The target is a MarR family transcriptional regulator, a DNA-binding protein from Alphaproteobacteria. The site spans helical surfaces, a short strand and the adjoining loops, and the binder is a nanobody.

Target sequence: MMIDGYVSATGVGDVDAVAQALSMMREASQLERLLDAYFNSHSLSQLKFHILIVIDREPDTDSLRQSEINQRLDISKPVLHRTVASLLKDGLLVRRDDPEDSRAHRLALTDASKTVLASILPGYFETISDFMEKQP

Starting nanobody: QVQLVESGGGLVQAGGSLRLSCAASGIIDDITTMGWYRQAPGKERELVAGIIIGPGIGYYADSVKGRFTISRDNAKNTVYLQMNSLKPEDTAVYYCAARGESPSDASYWGQGTQVTVSS

The two are predicted to dock like this:
Amino acid sequence: MMIDGYVSATGVGDVDAVAQALSMMREASQLERLLDAYFNSHSLSQLKFHILIVIDREPDTDSLRQSEINQRLDISKPVLHRTVASLLKDGLLVRRDDPEDSRAHRLALTDASKTVLASILPGYFETISDFMEKQP
Amino acid sequence: QVQLVESGGGLVQAGGSLRLSCAASGIIDDITTMGWYRQAPGKERELVAGIIIGPGIGYYADSVKGRFTISRDNAKNTVYLQMNSLKPEDTAVYYCAARGESPSDASYWGQGTQVTVSS
């Protein structure tokens, strides 16, 4: 493993801590790829799924502005914008007028997206559980 | 403006099958989903099945999964609901519905077709 060489040469860091961090990153990457495959088999992406979940789980309202979704997901605005446009085109989101600002729109789930979420959530949790069960 | 015309309803014995059709016409370029709702006497209208027009992906209420299949003829702008293993509780008026990209929750509705499943 190359980590020992770098720590020895620099005199900085803890070999065990660095190795653990790299292992965690590798395991996270493996889980991300597994989840990507799962969502692609359902014609979704992880980001599309996360946008829908954020709106679905909002405790006080059934809609959010795009800026509110961005705050919860902490992703680039151009990526969010394109993804929301795709969800609108597919009928998985719908725009509603914002009663507080007539120039703004809120995004809400549709019967289609609520139904799609209900169908994929069990397999999503099962995929994560199976992955975590195999970890040392 | 979209017009939806349903057909294929009728009387059938339990365990039997029916195929409903819904033809869409008019200004249909911005329709994003089409599907079927049903309303039994004294009950709220409920989702049965729908199809996302772009990717062609169907979605179903739990009560009909495995028994009903939704499909679309791309050339005719017609959506079909194949209903197999019908049960008396499937008895209802079935409505075709479509939703567009417009900023409102506006839906277009057909006139409905009666499906009656006898025991």

All structures and binding outcomes here are computed predictions, not measurements. Numbering is sequential along each chain and follows no antibody scheme. Each candidate makes one swap in the parent sequence, the best nanobody so far.

## Candidate 1

Threonine 33 to histidine changes a CDR1 residue that grazes target Asp90, Gly91 and Ala112. The swap is predicted to weaken binding and is dropped. No reliable pose emerges; the ring may be too bulky here.

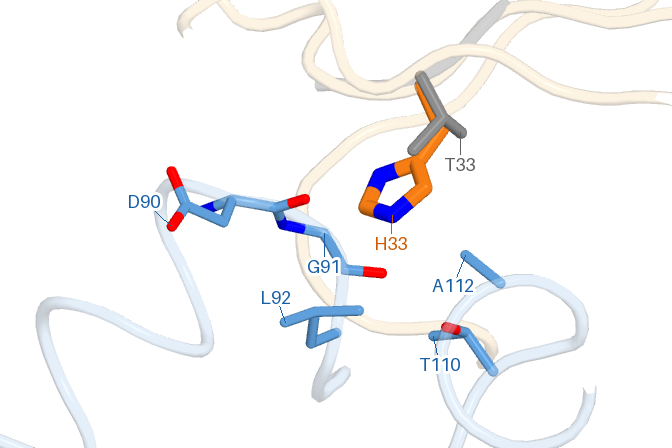
Threonine 33 to histidine near target Asp90, Gly91 and Ala112, with the old side chain gray, the new one orange and target residues blue. Dashes in these pictures mark polar contacts in a single prediction; the description keeps to bonds found in a majority of the models.

## Candidate 2

Aspartate 105 to serine alters CDR3 where it lightly touches target Val94, Arg95 and Arg96. Predicted binding is about the same, so Asp105 stays. The pose is uncertain, but the charge seems to contribute little.

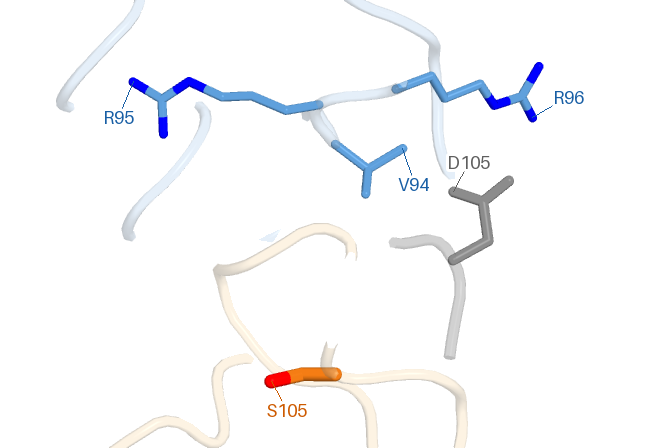
Aspartate 105 to serine, with target Val94, Arg95 and Arg96.

## Candidate 3

Isoleucine 52 to serine shortens a CDR2 side chain resting on target Asp90 and Leu92. Binding is predicted to weaken, and the parent sequence stands. The candidate cannot be placed confidently; serine probably offers too little packing surface.

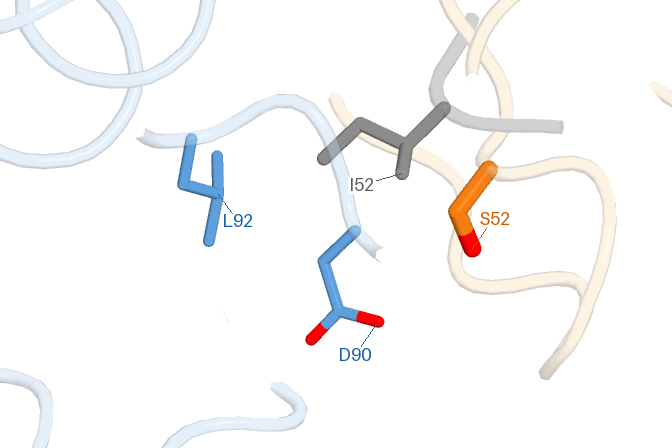
Isoleucine 52 to serine, beside target Asp90 and Leu92.

## Candidate 4

Tyrosine 59 to arginine replaces a CDR2 ring lying against target Ala112 and Thr115. This is predicted to weaken binding, so Tyr59 remains. There is no dependable pose, though a flexible, charged chain may cover this helical patch poorly.

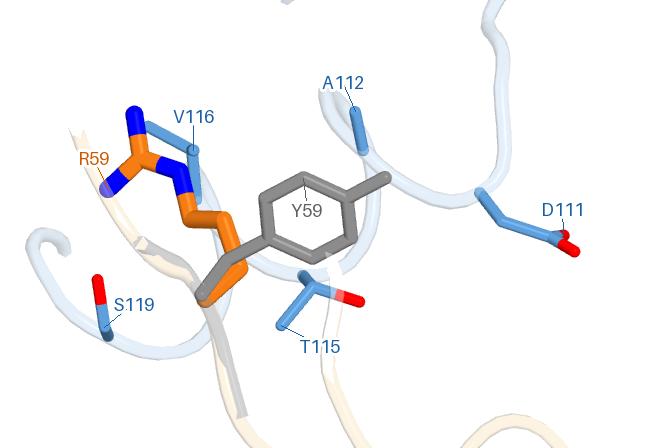
Tyrosine 59 to arginine, near target Asp111, Ala112 and Thr115.

## Candidate 5

Proline 55 to leucine changes a CDR2 residue that only brushes target Asp90. The swap is predicted to strengthen binding greatly and enters the parent sequence. Leu55 now packs against that aspartate. Its longer reach probably helps, and losing proline may also relax the loop.

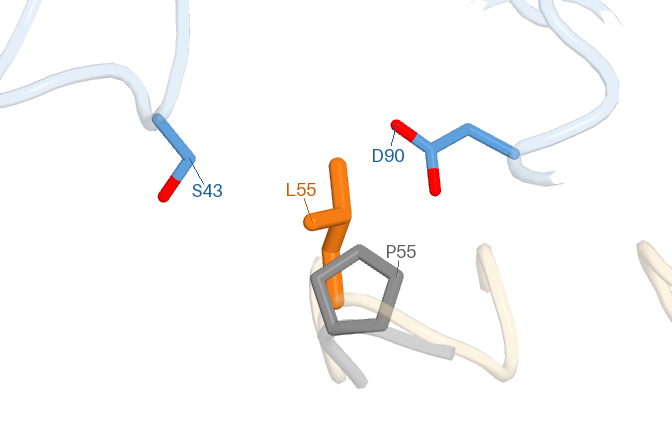
Proline 55 to leucine, with target Ser43 and Asp90.

## Candidate 6

Serine 104 to glutamate adds charge at a CDR3 position with no stable target contact. Predicted binding hardly moves, and serine stays. Glu104 forms a backbone-to-backbone hydrogen bond with target Arg95, which does not involve the new side chain and brings no evident gain.

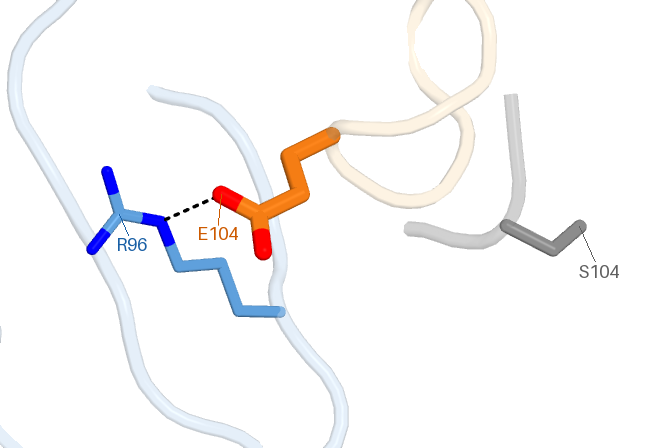
Serine 104 to glutamate, near target Arg96.

## Candidate 7

Glycine 54 to arginine adds a side chain where CDR2 makes no lasting target contact. It is predicted to strengthen binding, and Arg54 is carried forward.

The arginine forms a salt bridge with target Asp90, hydrogen-bonds to target Ser86, including its backbone, and lies against target Lys89. These gains apparently outweigh the nearby positive charge of target Lys48. Elsewhere, binder Arg99 gains packing against target Thr110.

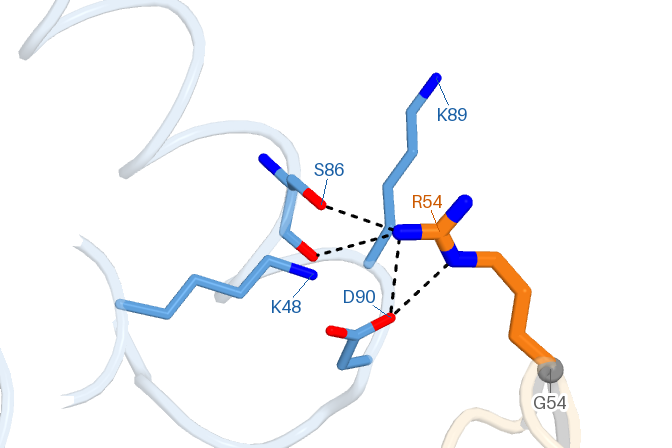
Glycine 54 to arginine, among target Lys48, Ser86, Lys89 and Asp90.

## Candidate 8

Threonine 33 to tryptophan revisits the light contact with target Asp90, Gly91 and Ala112. Binding is predicted to weaken sharply, and the swap is discarded. As with histidine, no convincing pose forms, suggesting limited room for a rigid ring.

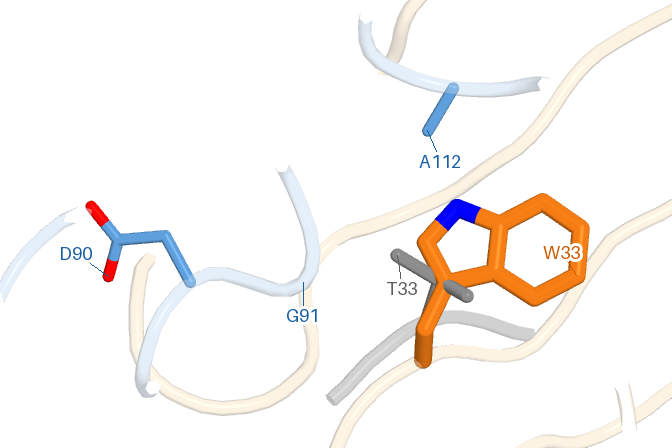
Threonine 33 to tryptophan, with target Asp90, Gly91 and Ala112.

## Candidate 9

Serine 104 to tyrosine changes a residue that now skims target Val94 and Arg95. With predicted binding essentially unchanged, the parent sequence stands. Tyr104 only grazes target Arg95 and Asp97, so the ring probably buries little surface.

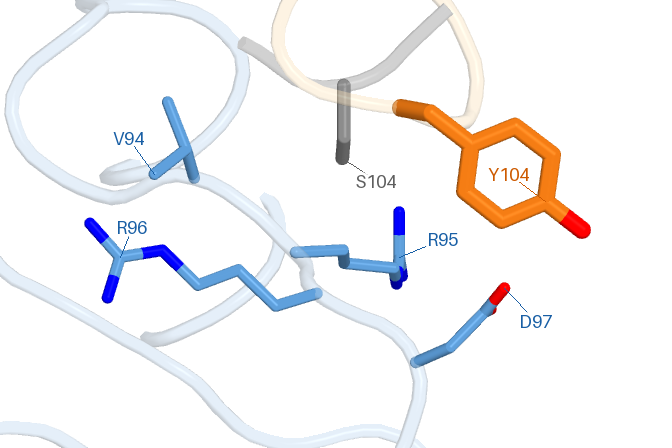
Serine 104 to tyrosine, alongside target Val94, Arg95, Arg96 and Asp97.

## Candidate 10

Leucine 55 to phenylalanine alters the side chain packed against target Asp90. This is predicted to weaken binding greatly, so leucine stays. No trustworthy pose is found. Both residues are hydrophobic, which points to size or shape as the cause.

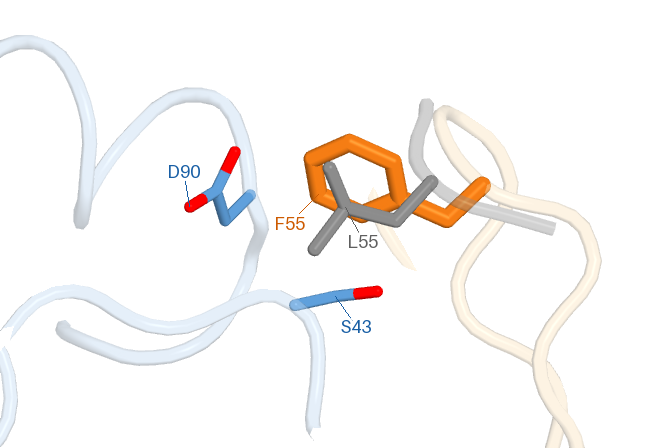
Leucine 55 to phenylalanine, near target Ser43 and Asp90.

## Candidate 11

Arginine 99 to proline replaces a CDR3 residue resting on target Val94 and Thr110. The swap is predicted to weaken binding and is set aside. Pro99 holds no steady contact with the target; it likely lacks the reach and may also bend the loop.

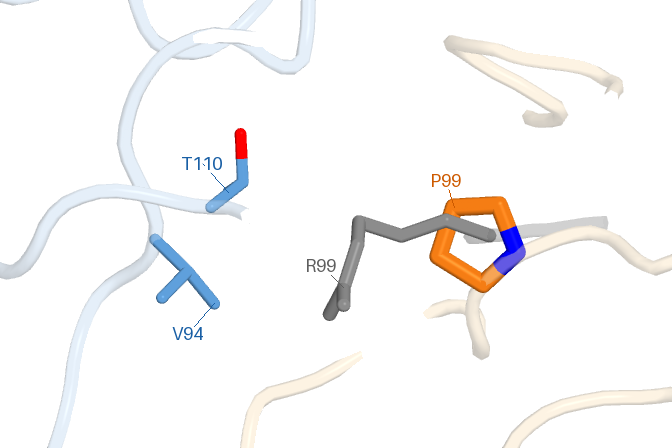
Arginine 99 to proline, with target Val94 and Thr110.

## Candidate 12

Serine 104 to aspartate places a short acid where serine brushes target Val94 and Arg95. Predicted binding holds level, and serine is retained. Asp104 has no persistent target contact, consistent with a position at the edge of the interface.

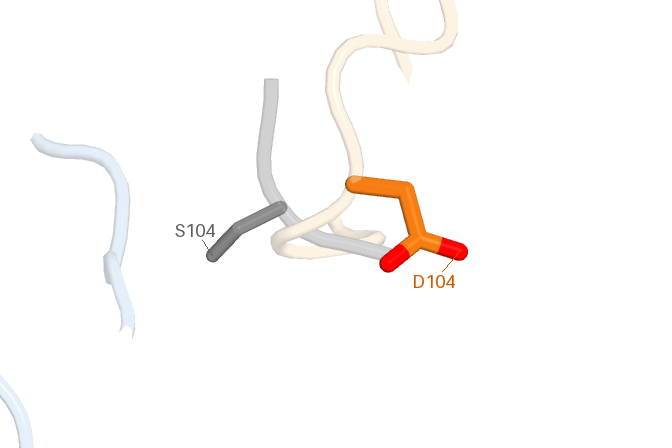
Serine 104 to aspartate, with no target residue close enough to be drawn.

## Candidate 13

Isoleucine 52 to threonine changes the residue lying against target Asp90 and Leu92. Binding is predicted to strengthen, and Thr52 joins the parent sequence.

Thr52 settles against target Gly91, and the pose shifts. Binder Ile57, Tyr59 and Glu101 gain packing on target Val116, Asp111 and Leu88, respectively. Binder Thr32 and Leu47 lose their packing on target Gly91 and Thr115, and binder Tyr37 loses its hydrogen bond to target Asp111. Threonine keeps the branching that serine lacks while being smaller than isoleucine, which may allow the new fit. Serine was tried in an earlier parent sequence, however, so the comparison is imperfect.

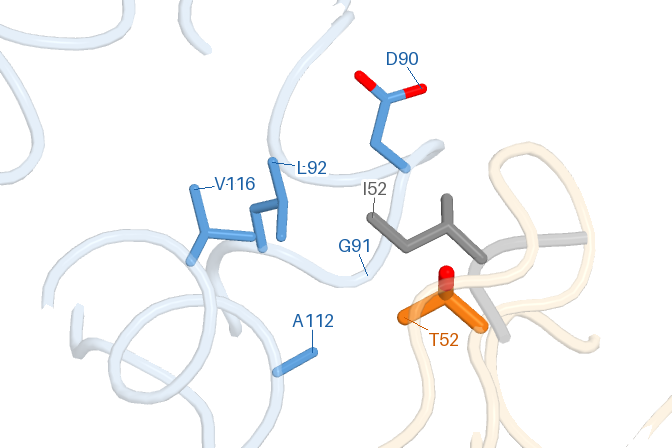
Isoleucine 52 to threonine, near target Asp90, Gly91 and Leu92.

## Candidate 14

Tyrosine 59 to proline replaces the ring now seated on target Asp111 and Ala112. It is predicted to weaken binding and is not kept. Pro59 packs only on the aspartate. Binder Arg54 and Leu55 gain packing on target Asp90 and Leu92, respectively, apparently too little to make up for the ring.

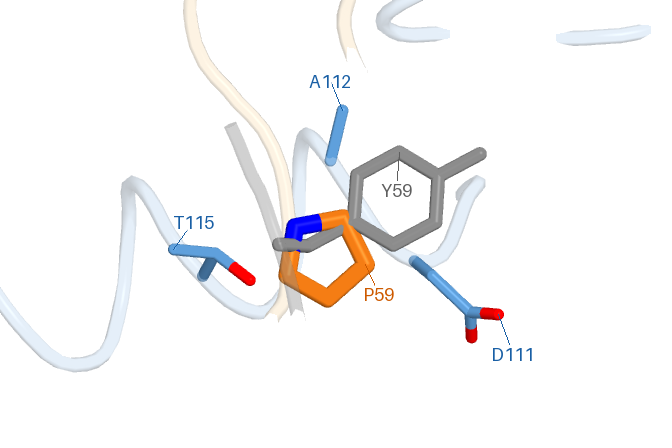
Tyrosine 59 to proline, with target Asp111, Ala112 and Thr115.

## Candidate 15

Tyrosine 59 to glutamate changes the same contact with target Asp111 and Ala112. Binding is predicted to weaken severely, so tyrosine stays. Glu59 keeps this packing and adds a hydrogen bond to target Thr115, while binder Arg54 and Leu55 gain the same packing as with proline. The likely cost is a partly buried negative charge beside target Asp111.

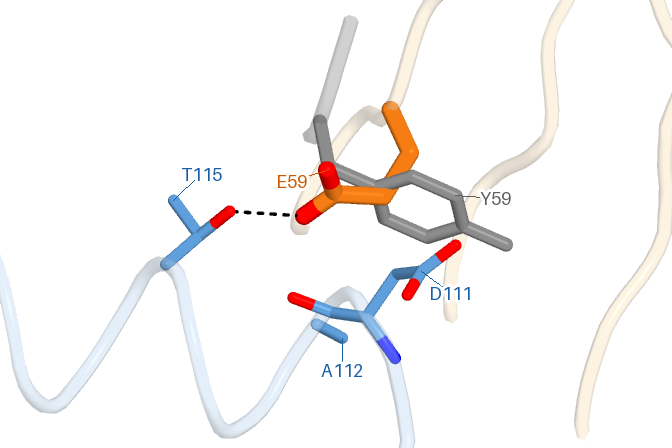
Tyrosine 59 to glutamate, beside target Asp111, Ala112 and Thr115.

## Candidate 16

Threonine 33 to arginine lengthens a residue that now only grazes target Gly91. The swap is predicted to weaken binding, leaving the parent sequence unchanged. Arg33 packs against target Gly91 and Thr110, and binder Arg54 gains packing on target Asp90. These contacts do not explain the loss, though crowding would fit every swap tried here.

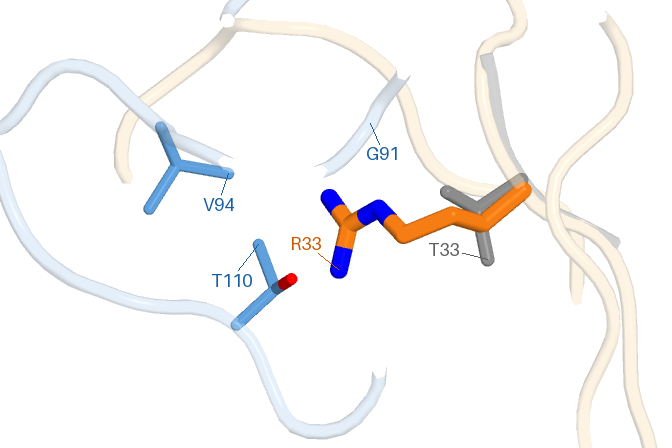
Threonine 33 to arginine, near target Gly91, Val94 and Thr110.

## The resulting design

The best design combines isoleucine 52 to threonine, glycine 54 to arginine and proline 55 to leucine, all in CDR2. It is predicted to bind far more strongly than the starting nanobody, with a confidently modelled interface.

Final sequence: QVQLVESGGGLVQAGGSLRLSCAASGIIDDITTMGWYRQAPGKERELVAGITIRLGIGYYADSVKGRFTISRDNAKNTVYLQMNSLKPEDTAVYYCAARGESPSDASYWGQGTQVTVSS

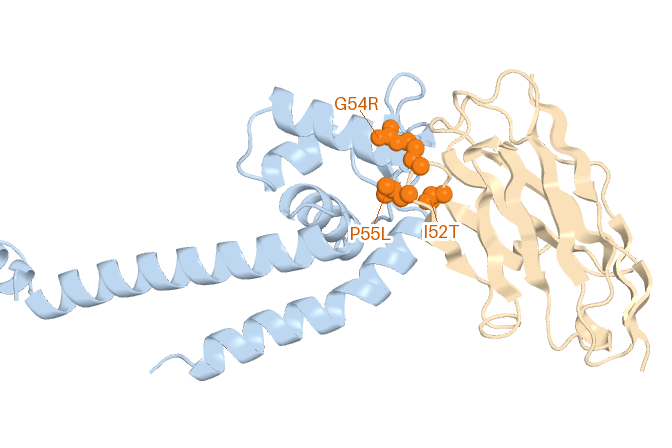
The whole final complex, with the target pale blue, the binder pale orange and the side chains that differ from the start as orange spheres.

## What the target wants

The predictions favor an interface built around CDR2. Small, branched Thr52 fits against target Gly91, positively charged Arg54 lies along target Lys89 and pairs with target Asp90, and aliphatic Leu55 packs on that same aspartate. On the neighbouring helix, hydrophobic Ile57 covers target Ala112 and Val116, while aromatic Tyr59 covers target Asp111 and Ala112.

The other loops extend this surface. Binder Thr32 meets target Lys89, and binder Pro103 rests on target Arg95 and Arg96. Binder Glu101 packs on target Leu88 and Lys89 and holds target Arg95 through a salt bridge and a backbone hydrogen bond. These binder positions, like Ile57, are never varied, so their preferences rest on modelled contacts alone.

In the binder, the predictions disfavor bulky residues at 33, serine at 52, phenylalanine or proline at 55, proline at 99, and arginine, proline or especially glutamate at 59. The swaps tried at 104 and 105 make little difference. Overall, they favor side chains whose size and charge suit the local surface, since added contacts alone do not ensure stronger predicted binding.